# A nanobody against the strand and helix of a fungal SUMO

A lysine set in a β-strand, directly after a pair of phenylalanines, marked the middle of this site. The target was a SUMO family protein from the saccharomyceta fungi, and the binder was a nanobody. All structures here were modelled, and every effect on binding is a computed prediction, not a measurement.

Target sequence: MSDTENTGGSPPAAEAGPKEEKGTHINVKVSDGTQEVFFKVKRNTKFRRLMEAFAKRQGTSPDTMRFLVDGGRVHADQTPEDLDMDDGDTIEAHRAQIGGCL

Starting nanobody: EVQLVESGGGLVQPGGSLRLSCTASGMRYPIDSMGWYRQAPGNQRELAATISSGGTTNYADSVKGRFTISRDKNTVYLQMNSLKPEDTAVYYCHLELEYSDDVFLQYWGQGTQVTVSS

A model of the two together, with the target as the first chain:
Amino acid sequence: MSDTENTGGSPPAAEAGPKEEKGTHINVKVSDGTQEVFFKVKRNTKFRRLMEAFAKRQGTSPDTMRFLVDGGRVHADQTPEDLDMDDGDTIEAHRAQIGGCL
Amino acid sequence: EVQLVESGGGLVQPGGSLRLSCTASGMRYPIDSMGWYRQAPGNQRELAATISSGGTTNYADSVKGRFTISRDKNTVYLQMNSLKPEDTAVYYCHLELEYSDDVFLQYWGQGTQVTVSS
Repeated sequence: MSDTENTGGSPPAAEAGPKEEKGTHINVKVSDGTQEVFFKVKRNTKFRRLMEAFAKRQGTSPDTMRFLVDGGRVHADQTPEDLDMDDGDTIEAHRAQIGGCL
Repeated sequence: EVQLVESGGGLVQPGGSLRLSCTASGMRYPIDSMGWYRQAPGNQRELAATISSGGTTNYADSVKGRFTISRDKNTVYLQMNSLKPEDTAVYYCHLELEYSDDVFLQYWGQGTQVTVSS
């Protein structure tokens, strides 16, 4: 019996359920114009975490920064799903006025 | 500060072999995965191979059976055998750190050129 028919004894992978949790995570680039930080987040992750991670890298708090997607303000309690973001989208990070002293 | 040091690229003839290495340092968070992406002129950057912290490997269909990824602590290796002209590209080391269970930081090397030409 030639069971080189490719995979005659393959276990039924159908019980494994869906394997394309496509859209469960997205890649997001955050750029302040000079530096880029690349994140991978779940689509239901609140932006607070991403904002904290980016601000921590800059040595500041997220409250000193504004984050924009396509010119629209991103708020800490929103998620990529709330904004219908696509994989590879860019968030623009801007410092609020520089300490208010300029 | 996270740094990725790549090596091993170069010029080889079709059918030849190269071994890429990439050492990561300066991490403040656990490594979730390391790997290699490649970009040929005029194309988008694409996955070549990745290896997770648990040892799970993933390969692009175009390199399966010819490339082998492995990891020793903070260093990832890509053994590339039976190289074809289509493998010509800049190969980028990729590092993913787990900041939290739903946020990951990604880092890219500067790239190393692999050229397969007779």

Residues are numbered sequentially along each chain, not by an antibody scheme. The nanobody's CDR3 lay along the target strand, with D102, F104 and Q106 making backbone hydrogen bonds to target K42, K40 and F38, respectively. Binder E96 formed a salt bridge with K40, and binder Y99 rested on A53 of the target helix. Each design was compared with the parent sequence, the best one up to that point.

## CDR3 along the target strand

Q106W sharply lowered predicted affinity. The glutamine had hydrogen-bonded to target N27 and lain against F38, while the tryptophan design yielded no reliable pose. The indole may have been too bulky for this place on the strand.

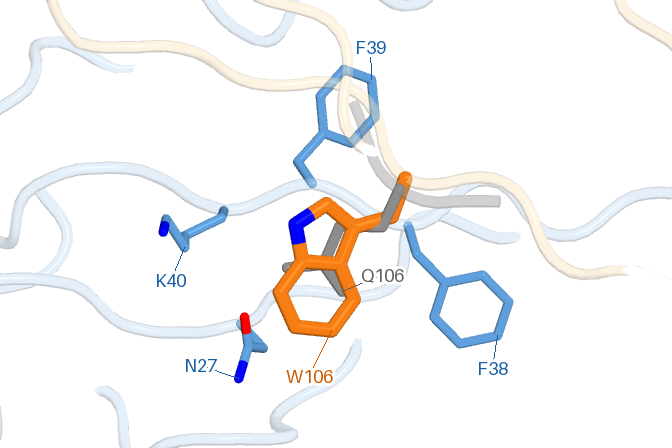
Q106W beside target N27, F38, F39 and K40, with the old side chain gray, the new one orange and target residues blue. Only one of the repeated predictions is pictured each time, with dashes for its possible hydrogen bonds; the description keeps to bonds found in a majority of the models.

With V103Q, predicted affinity fell steeply. The valine had sat against target F39 and V41, and the variant could not be placed with confidence. A polar amide was probably a poor partner for these hydrophobic side chains.

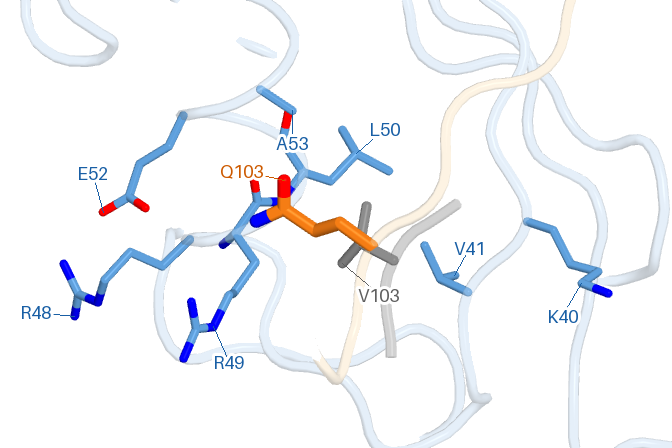
V103Q laid onto the parent's pose, near target V41, R49 and L50.

Predicted affinity also fell for L105R. The arginine kept the leucine's contact with target F39 and reached V37 in a shifted pose, but it brought a positive charge close to target R57. Repulsion plausibly outweighed the added packing.

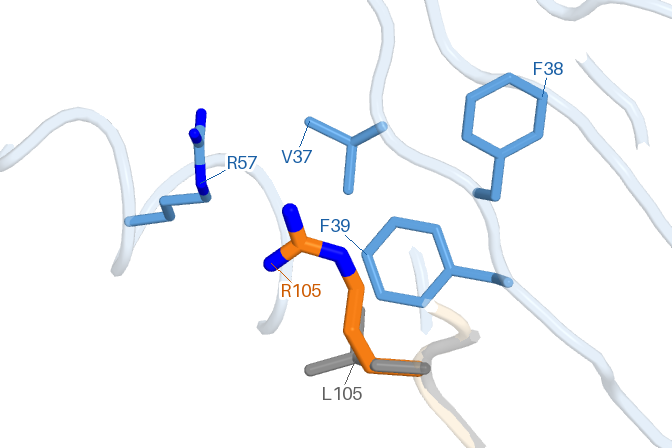
L105R with target V37, F39 and R57, the parent laid onto the new pose.

D102Y caused a large fall in predicted affinity. Besides its backbone bond with target K42, the aspartate had hydrogen-bonded to T45 through both side chain and backbone. The tyrosine lay against K42, T45 and R49 in an altered pose with none of those bonds, suggesting that packing could not replace them.

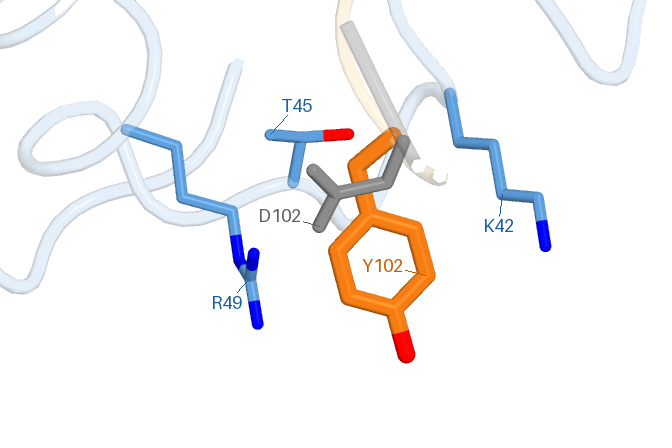
D102Y with target K42, T45 and R49, the parent laid onto the new pose.

## The helix face and the strand beside it

Y99F left predicted affinity about level. The ring stayed on target A53 and also met K56, while the pose moved and binder D102 lost its backbone bond with K42 and its side-chain bond to T45. The hydroxyl appeared to add little, and the parent sequence was retained.

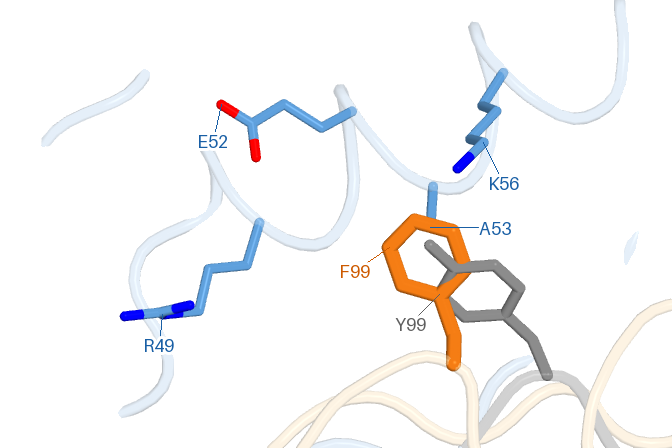
Y99F beside target R49, E52, A53 and K56.

V103L made no appreciable difference to predicted affinity. Leucine preserved the contacts with target F39 and V41 and extended to R49 and L50. As the pose adjusted, binder S100 met R49, but D102 lost its backbone bond to T45. Set beside V103Q, this suggested that hydrophobic character mattered more than exact size. Valine stayed.

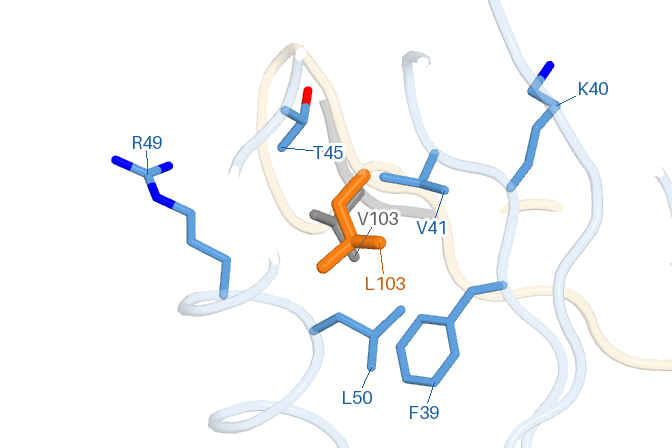
V103L among target F39, V41, R49 and L50.

For F104S, predicted affinity fell. Serine kept the backbone bond with target K40 but lacked the ring that had lain against that lysine. In the shifted pose, binder D102 traded its T45 hydrogen bonds for a salt bridge with K42, and Q106 bonded to the backbone of target F39. These gains apparently did not make up for the losses.

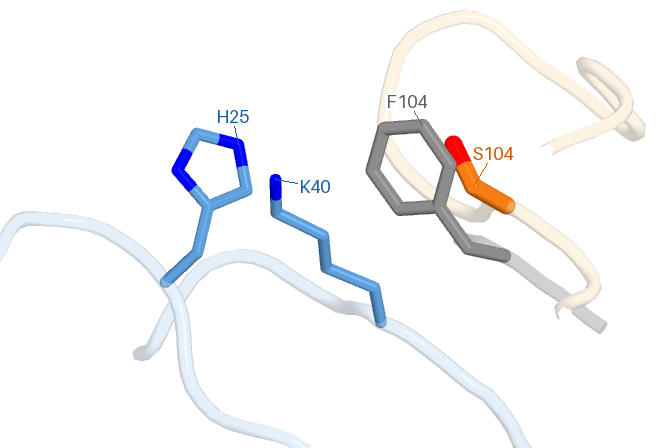
F104S beside target H25 and K40.

## Around the target's F38 and K40

Q106L raised predicted affinity. Leucine gave up the hydrogen bond to target N27 but kept the backbone bond with F38, and it packed against N27, F38, F39 and K40. This broader nonpolar contact probably explained the gain, which came even though binder D102 lost its side-chain bond to T45. The Q106L design became the parent sequence.

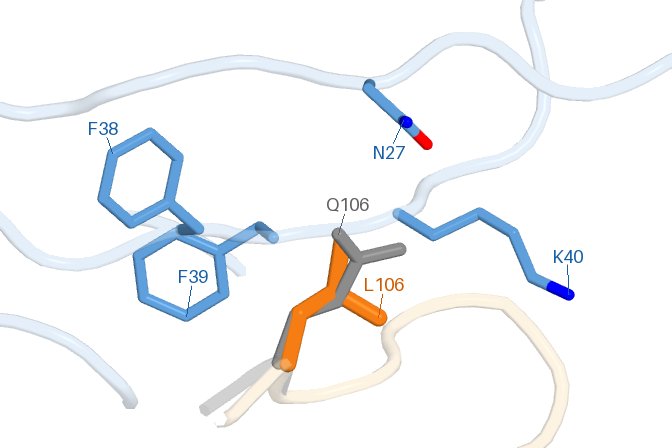
Q106L against target N27, F38, F39 and K40.

L106F sent predicted affinity far below that of the new parent. Phenylalanine retained the backbone bond and the contacts with target N27, F38 and F39, but not with K40, and binder W108 came away from F38. Together with the tryptophan result, this suggested that a rigid aromatic ring fitted poorly where a branched aliphatic chain fitted well.

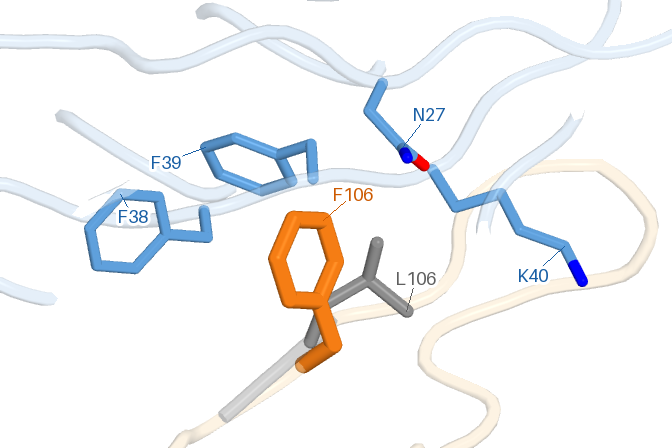
L106F with target N27, F38, F39 and K40, the parent laid onto the new pose.

Predicted affinity dropped heavily with E96L. Leucine still touched target K40 but could not replace the glutamate's salt bridge. The pose changed, and binder L106 lost contact with F39 and K40, so the charge pair may also have held the loop in position.

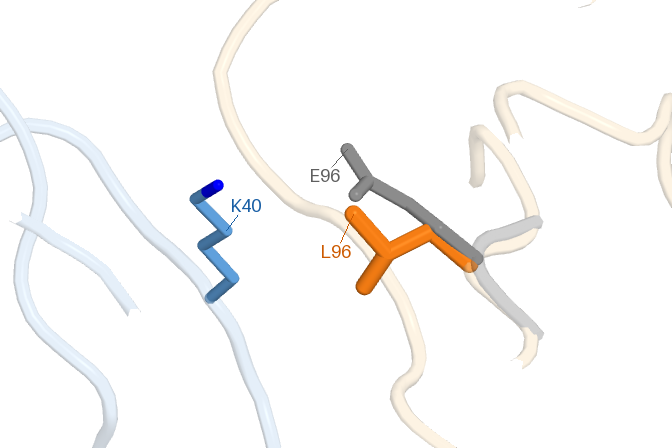
E96L beside target K40, the parent laid onto the new pose.

## CDR1 and the margins of the site

D32W, in CDR1, lowered predicted affinity. Neither residue made a persistent contact with the target, although the pose shifted and binder W108 lost its contact with target F38. Direct contacts at position 32 did not explain the result.

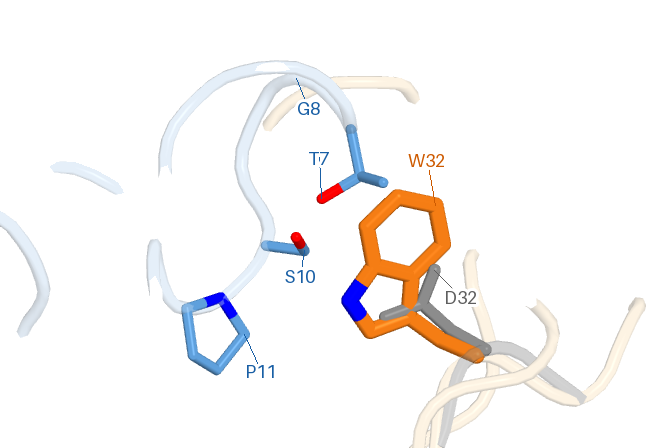
D32W with target T7, G8, S10 and P11, the parent laid onto the new pose.

Y99F, now on the Q106L background, left predicted affinity essentially unchanged. The phenylalanine again touched target A53 and K56, and this time binder D102 regained its side-chain bond to T45. Either ring seemed to serve on the helix, and tyrosine was kept.

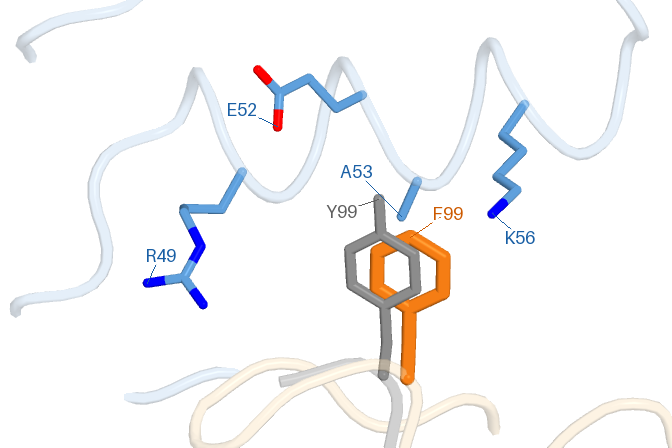
Y99F on the Q106L background, beside target R49, E52, A53 and K56.

## The basic residues flanking the site

With D102W, predicted affinity fell a long way. In this parent, the aspartate formed a salt bridge with target K42, alongside backbone bonds to K42 and T45. The variant gave no trustworthy pose, so the lost charge and added bulk were only likely causes.

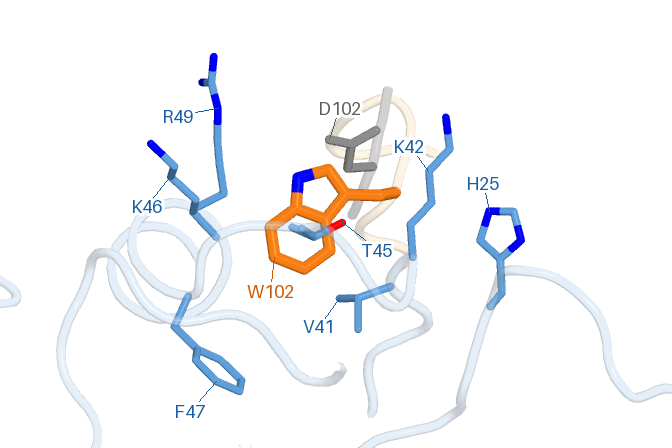
D102W laid onto the parent's pose, near target K42, T45 and R49.

Predicted affinity rose with Y107D. The tyrosine's hydrogen bond to target R57 gave way to a salt bridge. The pose shifted, costing the packing of binder D102 on K42 and W108 on F38, but the charge pair apparently outweighed both. This fitted the earlier penalty for placing an arginine near R57. The parent sequence now carried Q106L+Y107D.

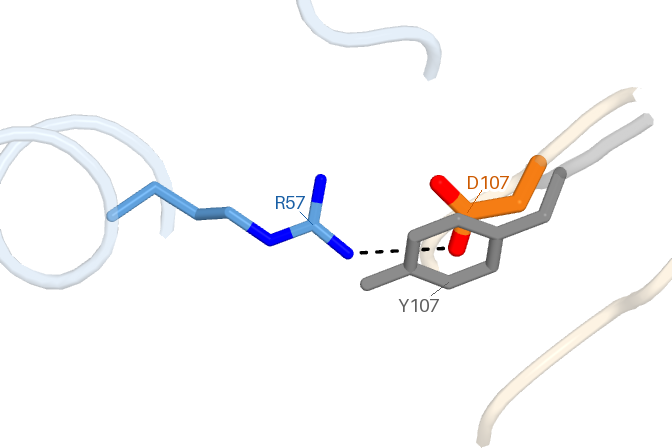
Y107D beside target R57.

D102L brought a steep fall in predicted affinity. Leucine removed the carboxylate that had paired with target K42, and no dependable pose emerged. Because leucine is much closer to aspartate in size than the aromatic residues are, bulk alone seemed unlikely to explain this position's sensitivity.

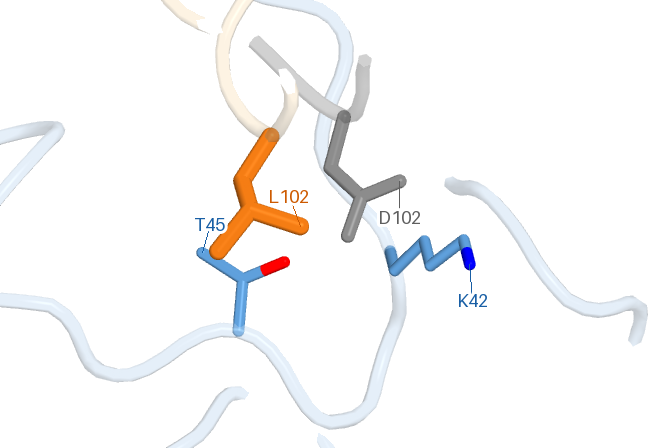
D102L beside target K42 and T45.

On the Q106L+Y107D background, D102W again cut predicted affinity sharply. This time a shifted pose was obtained, with the indole against target K42, N44, T45 and R49, but without the salt bridge or the backbone bonds to K42 and T45. As with tyrosine, wider contact did not appear to compensate for lost polar bonds.

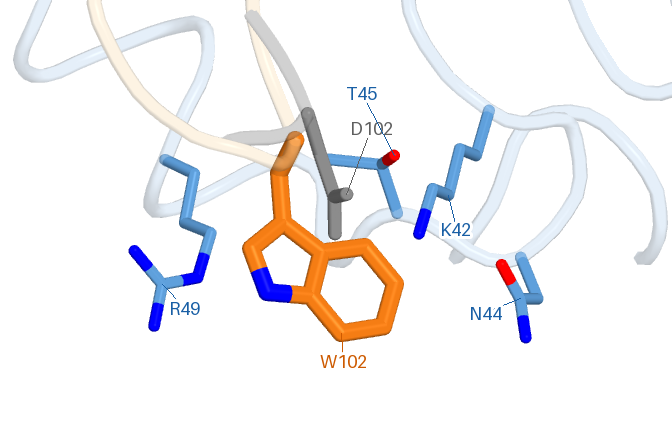
D102W with target K42, N44, T45 and R49.

## What the site favored

The best design was Q106L+Y107D. Its predicted affinity was higher than that of the starting nanobody, and its interface was modelled with moderate confidence.

Final nanobody: EVQLVESGGGLVQPGGSLRLSCTASGMRYPIDSMGWYRQAPGNQRELAATISSGGTTNYADSVKGRFTISRDKNTVYLQMNSLKPEDTAVYYCHLELEYSDDVFLLDWGQGTQVTVSS

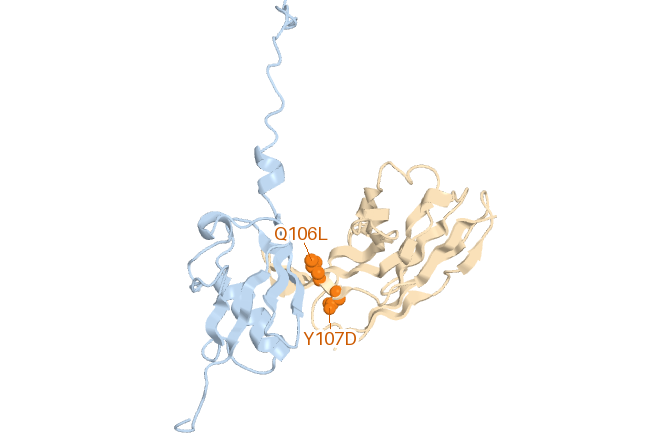
The final complex, with the target pale blue, the binder pale orange and the substituted side chains as orange spheres.

The predictions favored a CDR3 whose backbone paired with target F38, K40 and K42 through binder positions 106, 104 and 102. They also favored acidic side chains facing the target's basic ones: E96 for K40, D102 for K42 and D107 for R57.

The rest of the modelled interface called for hydrophobic residues of suitable shape. These were valine or leucine at 103 against target F39 and V41, phenylalanine at 104 over K40, leucine at 105 on F39, and leucine at 106 across F38 to K40. Either tyrosine or phenylalanine suited position 99 on the helix.

The predictions argued against aromatic rings at 106, a polar amide at 103, a small serine at 104, a positive charge near target R57 and tryptophan at 32. They also strongly disfavored trading the carboxylate at 96 or 102 for a hydrophobic side chain, even one that touched more of the target.